# Substitutions in a minibinder against a halobacterial zinc finger protein

The target was the small CPxCG-related zinc finger protein from Halobacteria.

Target sequence: MRCPNCGAPTVVFTIPEAVLDAMPETRPGAALCTRCLTVTPVDEPPDETPDWTAVHETFPTDDEAAATVGALLALVDSLALYRSEIEEIARHAESLGVDVMLVLDRLAADDGVDPHFDIDRRRAQLEQLLE

Starting binder sequence: NGGIVHIDNTDYARHFGIPEEVMIAIVIFINETFERRLIAMGGSREERVRAKDRFRRELKEFLNALVRAIN

Here is the predicted structure of the unmutated complex.
């Protein structure tokens, strides 16, 4: 599946049940663009665990942890509207052993990633939210 | 359009002549005040999700209307 914003490959995943209540979107799946990080809803995500290293070679490899970060990336550009949802999803990722700030730092530093949003600004805002 | 609502706080802050951090704080306050009211009123999770989505879309339309009114 190709990104509708930039045409790069996407990782298609199922939104974890643990964060479904926090998501403003009711569709069960999403596609995360490996270049611009645009997240697009998907009606019928595949059953197979995707290759998360297509996003970044150090991306979380545990499927629930990685998909929770994918859900976070879906909302983080809209932090002002979805502050409570973002906190809940980010806290869940941390409970699974993900260093959310480090993941964002690695994406921001990767020349192969060209986010559709100001990732450095959102990282700073998220850091304040989680403190 | 279904899905996630986007409010460009930088753009609205510019139009209103206020710092972006102030714009963000205003949007957060409005959205969370509405959410607290919804919880206090009761209803199902599904009803609250739909009401929040409608409110967020209406807030964006209100901000757009306000930008037009001051220009």
């Amino acid at each position: 599946m190709r990104c509708p914003n930039c045409g790069a490959p996407t990782v298609v995943f199922t939104i974890p049940e643990a964060v479904l209540d926090a998501m403003p979107e009711t569709r069960p799946g999403a596609a995360l663009c490996t270049r611009c990080l645009t997240v697009t809803p998907v009606d019928e995500p595949p059953d197979e665990t995707p290759d998360w290293t297509a996003v970044h070679e150090t991306f979380p490899t545990d499927d629930e942890a990685a998909a929770t970060v994918g859900a976070l990336l879906a909302l983080v550009d809209s932090l002002a509207l979805y502050r409570s949802e973002i906190e809940e999803i980010a806290r869940h990722a941390e409970s699974l052993g993900v260093d959310v700030m480090l993941v964002l730092d690695r994406l921001a530093a990767d020349d192969g990633v060209d986010p559709h949003f100001d990732i450095d600004r959102r990282r700073a805002q998220l850091e304040q939210l989680l403190e | 359009n279904g899905g996630i609502v986007h409010i460009d706080n930088t753009d609205y802050a510019r139009h209103f002549g206020i710092p972006e951090e102030v714009m963000i704080a205003i949007v957060i306050f409005i959205n969370e005040t509405f959410e607290r009211r919804l919880i206090a009123m009761g209803g199902s999770r599904e009803e609250r999700v739909r009401a929040k989505d409608r409110f967020r879309r209406e807030l964006k339309e209100f901000l757009n209307a306000l930008v037009r009114a001051i220009n």

All structures and binding outcomes described here were computed predictions, and none was tested by experiment.

## 1. Mutant V27A

V27A seemed to diminish predicted affinity greatly relative to the starting design, the first incumbent. V27, in binder helix 2, had rested against target A80 and L81, whereas the mutant could not be placed reliably on the target. Alanine lacks two of valine's methyl groups and was probably too short to cover this hydrophobic patch. V27 was retained.

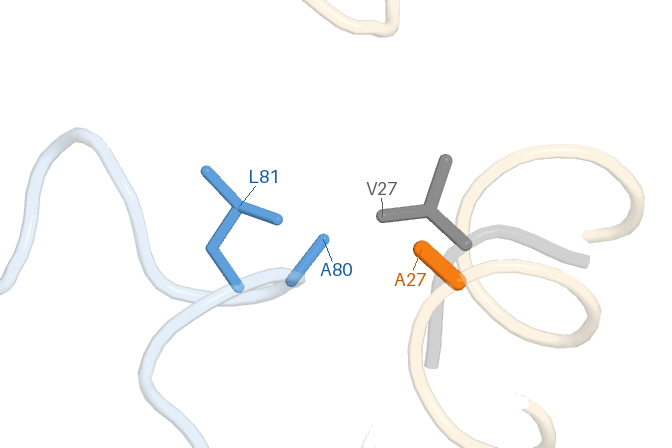
V27A overlaid on the incumbent's pose, with the old side chain in gray, the new one in orange, and target A80 and L81 in blue. These views use one predicted model apiece and draw its polar contacts as dashes; some don't hold up in repeat predictions, and the text doesn't count them.

## 2. Mutant L59Y

For L59Y, the prediction was weaker affinity for the target. L59, in binder helix 3, had only grazed target L81, yet with tyrosine there the model found no dependable binding arrangement. The larger ring may have crowded the edge of the interface or disturbed the packing of the binder's own helices. The incumbent stood.

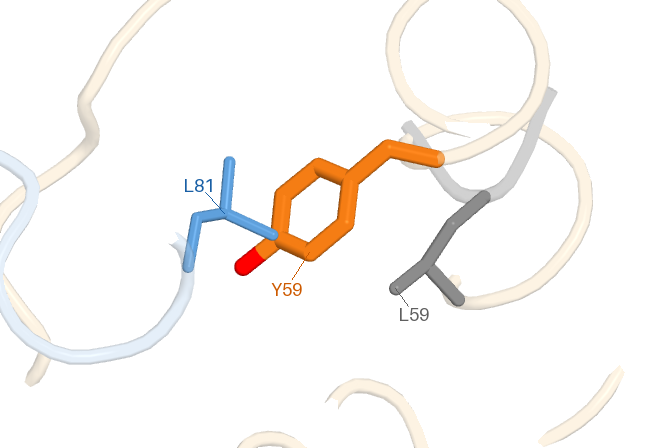
L59Y overlaid on the incumbent's pose, beside target L81.

## 3. Mutant I28D

In this binder, I28D sharply reduced modelled binding. The isoleucine in helix 2 had lain against target A80 and R83, and the mutant gave no well-defined complex. Although aspartate can pair with arginine, it presumably could not replace the nonpolar surface that isoleucine offered, and it is also a poor helix former. The substitution was discarded.

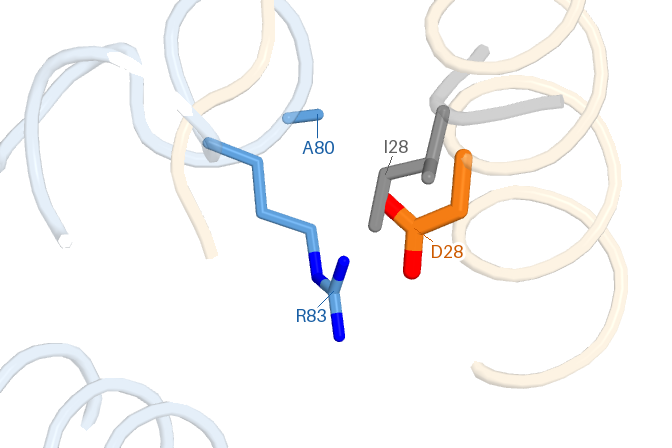
I28D superimposed on the incumbent's pose, with target A80 and R83.

## 4. Mutant E32L

E32L appeared to lower predicted affinity severely and was not kept. E32, in binder helix 2, had formed a salt bridge with target R83, which leucine cannot make. Because the mutant's placement was uncertain, this comparison alone could not separate the cost of losing glutamate from the cost of introducing leucine.

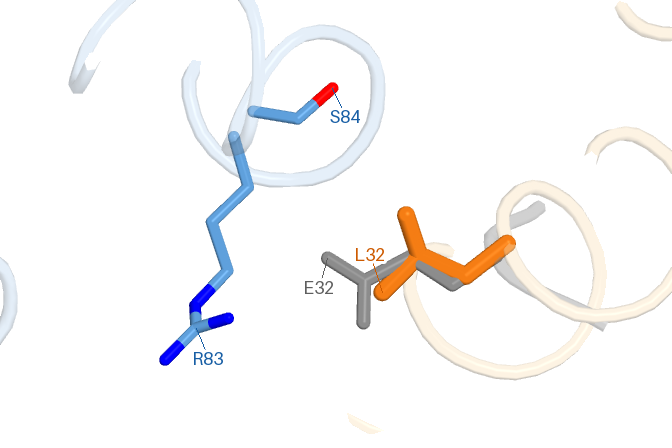
E32L laid onto the incumbent's pose, near target R83 and S84.

## 5. Mutant I4E

With I4E, computed affinity for the target was far weaker. I4, in the binder's N-terminal loop, had nestled among target A74, L75 and Y82, and no reliable complex emerged once it was replaced. A carboxylate among these largely nonpolar side chains would probably have shed water without gaining a compensating charge partner. The incumbent was unchanged.

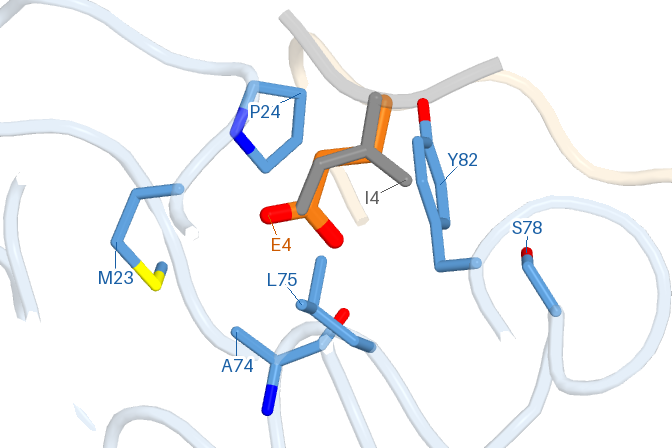
I4E with target M23, P24, A74, L75, S78 and Y82.

## 6. Mutant V5E

V5E reduced predicted binding in this design and was set aside. The backbone of binder loop residue V5 had hydrogen-bonded to target S78 and Y82, while the valine also leaned on target L81. The mutant had no trustworthy bound structure. Glutamate carries the same backbone groups, so the likelier cause was a side chain that suited the leucine poorly or altered the loop's shape.

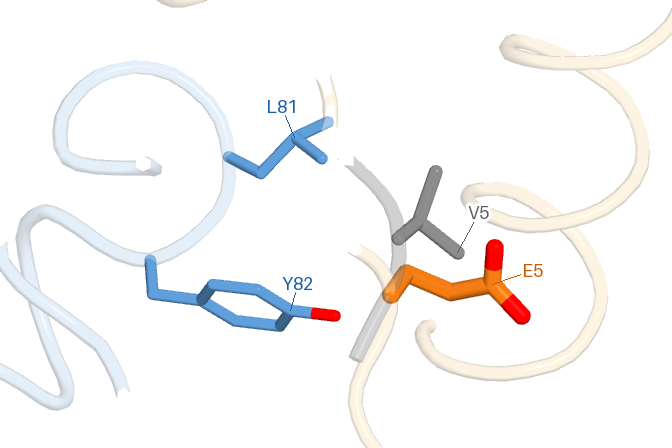
V5E beside target L81 and Y82.

## 7. Mutant E32G

E32G seemed to leave predicted affinity essentially intact. Glycine in helix 2 made no persistent target contact, so the salt bridge to target R83 disappeared. Binder I28 also lost touch with that arginine, while binder H6 gained a hydrogen bond to target S78. The bridge thus appeared dispensable, suggesting that E32L had suffered mainly from the leucine itself. With no clear gain, the incumbent kept E32.

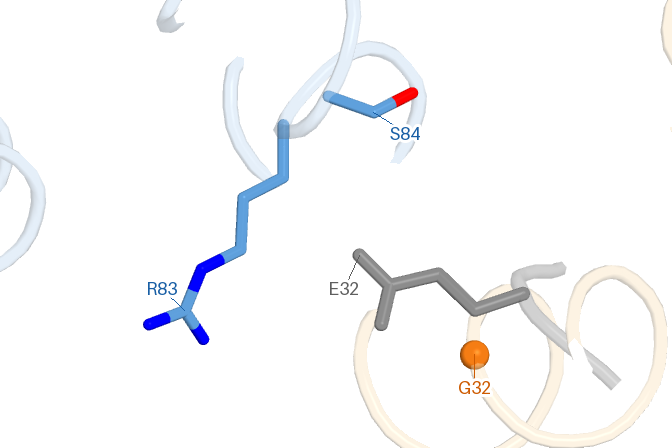
E32G near target R83 and S84.

## 8. Mutant I24Q

In the case of I24Q, modelled affinity for the target fell steeply. I24, in binder helix 2, had made only glancing contact with target A80 and Q125, and the mutant could not be positioned with confidence. Such light contacts did not explain the size of the loss, though the isoleucine may have supported the binder's own hydrophobic packing. I24 was retained.

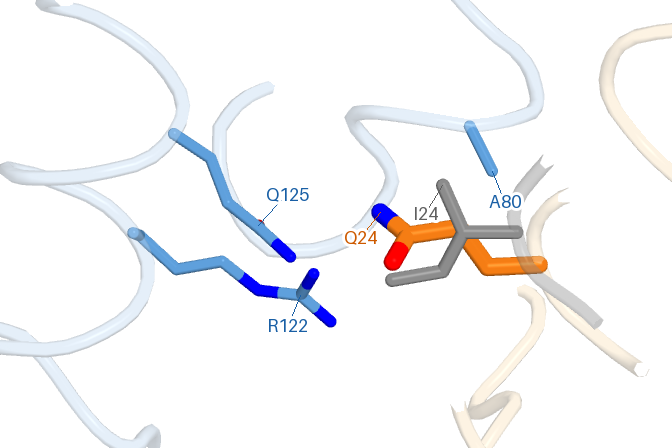
I24Q with target A80, R122 and Q125.

## 9. Mutant I28K

In this binder, I28K greatly reduced computed binding and was rejected. Where isoleucine in helix 2 had contacted target A80 and R83, lysine yielded no convincing complex. Repulsion from the arginine may have contributed, but aspartate had also fared badly. The simpler inference was that this position needed a nonpolar side chain and tolerated neither charge.

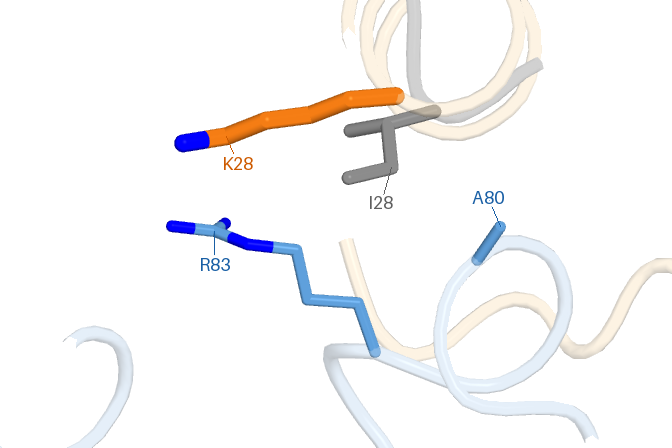
I28K overlaid on the incumbent's pose, with target A80 and R83.

## 10. Mutant V5M

V5M appeared to diminish predicted affinity. Valine had touched target L81 and made backbone hydrogen bonds to target S78 and Y82, but the mutant's binding mode was unresolved. Since methionine and glutamate both lost ground, hydrophobicity alone seemed insufficient. The compact, β-branched valine, which stayed, may have held the binder loop in a suitably extended shape.

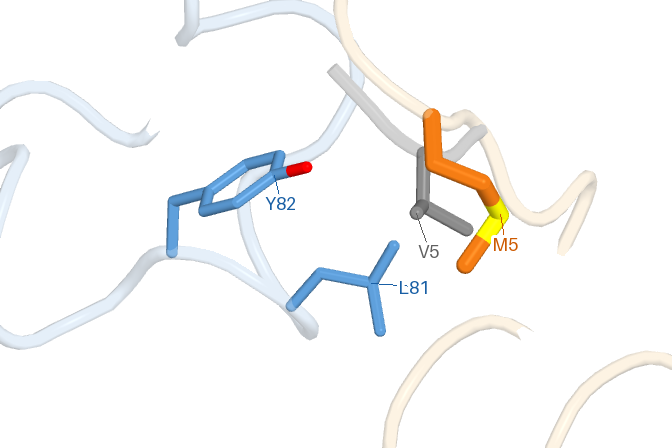
V5M next to target L81 and Y82.

## 11. Mutant L59E

For L59E, the prediction was much weaker affinity for the target. The leucine in helix 3 had merely brushed target L81, yet no reliable complex was obtained with glutamate. Together with L59Y, this suggested a partly buried position in the binder that tolerated extra bulk poorly and a negative charge even less. L59 remained.

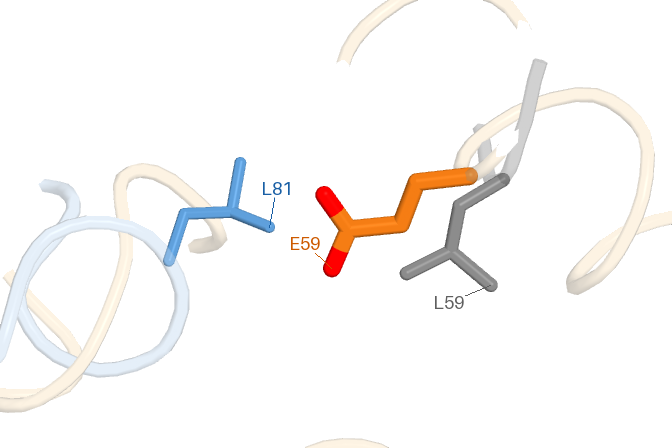
L59E superimposed on the incumbent's pose, near target L81.

## 12. Mutant T10E

In this design, T10E boosted predicted binding. Neither threonine nor glutamate held a steady target contact from this position in helix 1, so direct contacts did not explain the gain. Glutamate may have favored the helix or been drawn toward the nearby target R121. The mutant became the incumbent.

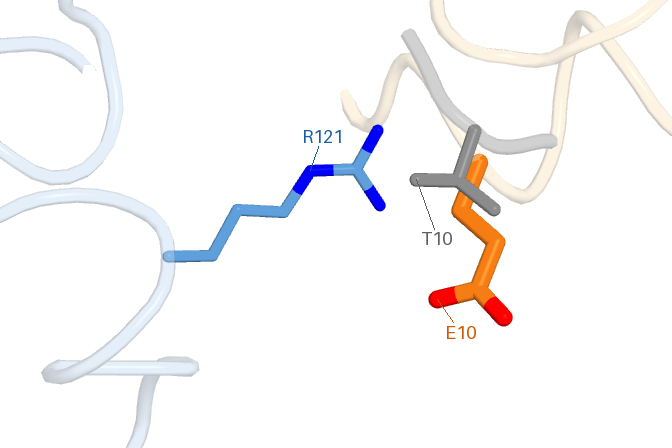
T10E with target R121.

## 13. Mutant I4Y

I4Y, added to T10E, seemed to enhance predicted affinity greatly. The loop isoleucine had contacted target A74, L75 and Y82. Tyrosine still met target A74 but reached across to target M23, P24 and E25 in a loop and V39, T40 and P41 in a strand. Its broad ring probably filled a recess that isoleucine had only partly occupied.

The binder also shifted on the target. The backbone hydrogen bond to target S78 passed from binder V5 to I7, binder D8 formed a salt bridge with target R122, and binder E10 approached the like-charged target D118. I4Y was carried forward.

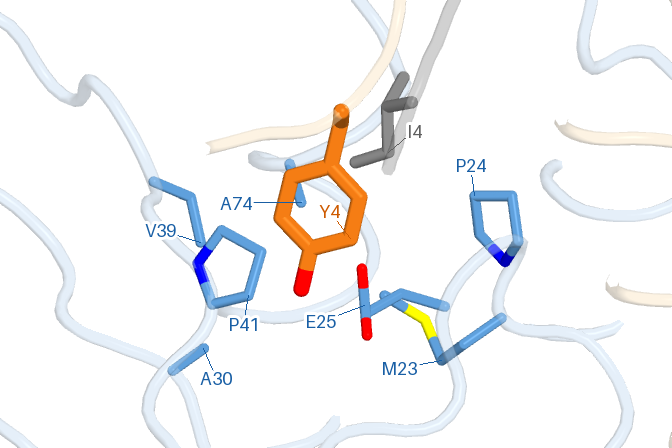
I4Y among target M23, P24, E25, A30, V39, P41 and A74.

## 14. Mutant R50H

With R50H, computed affinity stayed about level with that of the new incumbent. The arginine in binder helix 3 had no lasting target contact, and histidine only skimmed target T26. The position appeared too peripheral for this change of charge and shape to matter, and the substitution was not adopted.

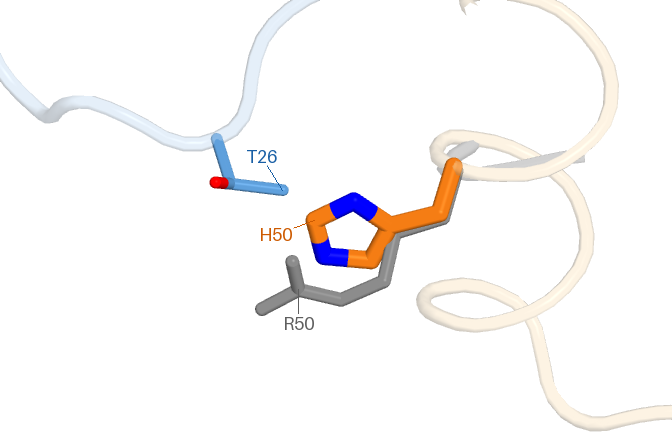
R50H near target T26.

## 15. Mutant H6N

In this binder, H6N reduced modelled binding. The loop histidine had both hydrogen-bonded to target D77 and lain against it. Asparagine kept that bond and added one to target S78, and binder N31 gained contact with target L81, but the packing against target D77 was lost. The fit of the imidazole ring was apparently worth more than these additions, and H6 was kept.

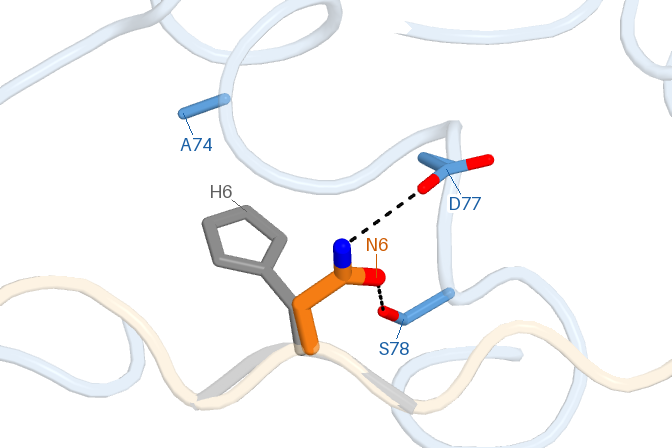
H6N with target A74, D77 and S78.

## 16. Mutant N31M

N31M appeared to enhance predicted affinity. In the incumbent, N31 of helix 2 had been only marginally in contact with target L81, whereas methionine settled against it. A longer, flexible, nonpolar side chain plausibly covered the leucine better than an amide could.

Elsewhere, binder R45 gained a salt bridge to target E88, and binder D53 met target P24. Binder D8 lost its bridge to target R122, binder E20 lost a hydrogen bond to target Q125, and binder E10 no longer lay close to target D118. N31M joined T10E and I4Y in the incumbent.

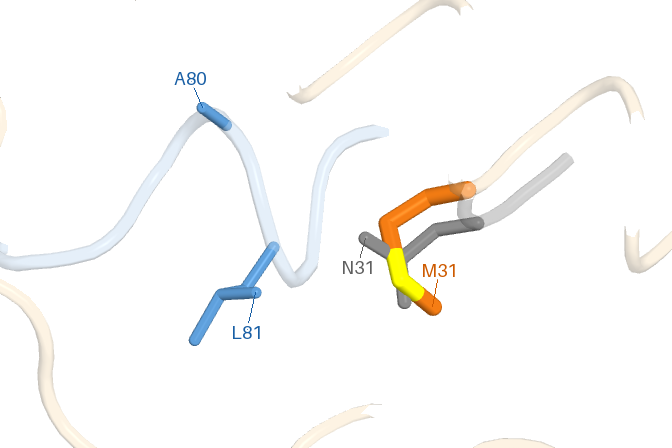
N31M beside target A80 and L81.

## 17. Mutant I7H

For I7H, the prediction was far weaker affinity for the target. Histidine preserved both the backbone hydrogen bond from this loop position to target S78 and the contact with target L81. Binder Y4 lost contact with target T40, while binder I24 gained contact with target A80. These modest changes did not account for so large a loss, although a polar ring may have been a poorer partner for leucine. I7 stayed.

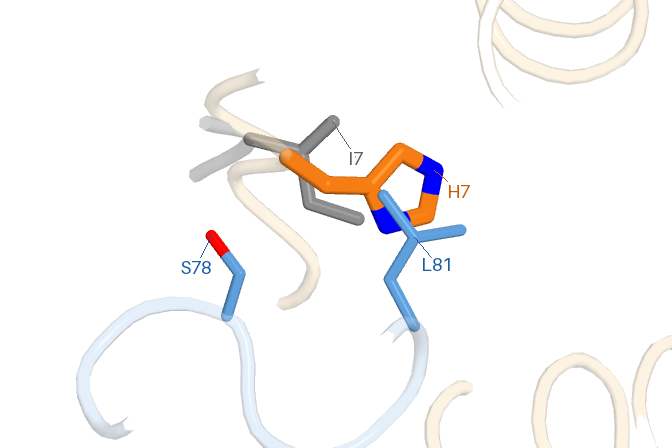
I7H with target S78 and L81.

## 18. Mutant E61R

In this design, E61R did not appreciably alter predicted binding. Neither residue engaged the target steadily from helix 3, and the only change in contacts was that binder E10 again neared the like-charged target D118. The charge reversal was presumably tolerated because it lay away from the interface. The incumbent was retained.

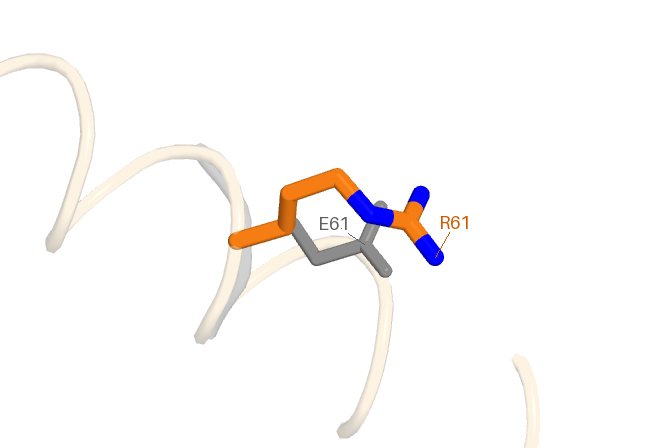
E61R, with no target residue close enough to be drawn.

## 19. Mutant D53M

D53M seemed to diminish predicted affinity and was not kept. Aspartate in helix 3 had rested against target P24, and methionine extended that contact to target E25. Binder D8 and E20 regained their links to target R122 and Q125, respectively, but binder R45 lost its bridge to target E88 and binder E10 drew near target D118. These mixed changes offered no single explanation, although a polar residue may have better suited this site.

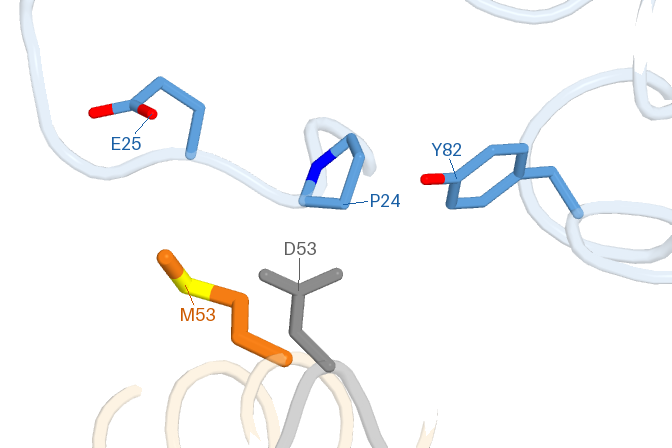
D53M with target P24, E25 and Y82.

## The resulting design and the target's preferences

The best design overall carried I4Y, T10E and N31M. It formed a confidently modelled interface and was predicted to bind far better than the starting design.

Final binder sequence: NGGYVHIDNEDYARHFGIPEEVMIAIVIFIMETFERRLIAMGGSREERVRAKDRFRRELKEFLNALVRAIN

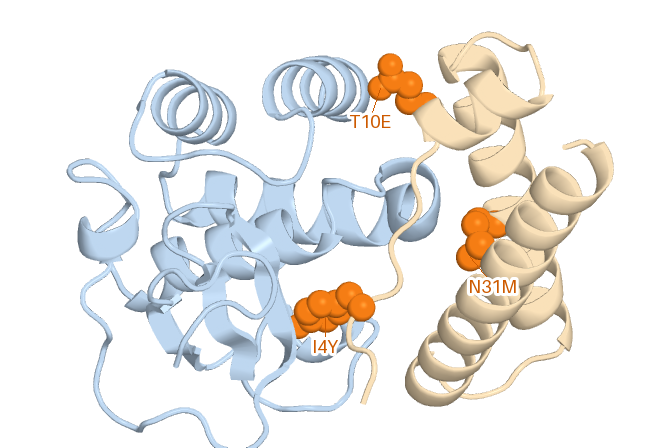
The whole final complex, with the target in pale blue, the binder in pale orange, and side chains differing from the start as orange spheres.

The predictions favored a nonpolar enclosure for target A80 and L81, built from binder V5, I7, V27, I28 and M31. Branched aliphatic side chains were preferred over the alternatives tried at the first four positions, and methionine over asparagine at 31. In the binder's N-terminal loop, they also favored tyrosine at 4, spanning target P24, V39 and A74, and histidine at 6 against target D77, with the backbone of binder V5 and I7 bonded to target Y82 and S78, respectively.

Salt bridges surrounded this center in the final model. Binder E10 and E20 paired with target R121, binder E32 with target R83, binder R45 with target E88, and binder K52 and R56 with target E85. Binder R56 also contacted target L81 and Y82. Of these binder positions, only 10 and 32 were varied: glutamate was preferred to threonine at 10, while 32 accepted glycine but not leucine. Positions 50 and 61 tolerated the substitutions tried.

The predictions argued against charge at binder position 28, glutamate at 4, 5 or 59, a smaller residue at 27, asparagine at 6 and histidine at 7. They also favored keeping binder I24 and L59, despite their slight contact with the target. Added bulk was unfavorable at 5, 53 and 59, and paid off at 4 and 31, where it appeared to cover nonpolar target surface left partly unoccupied.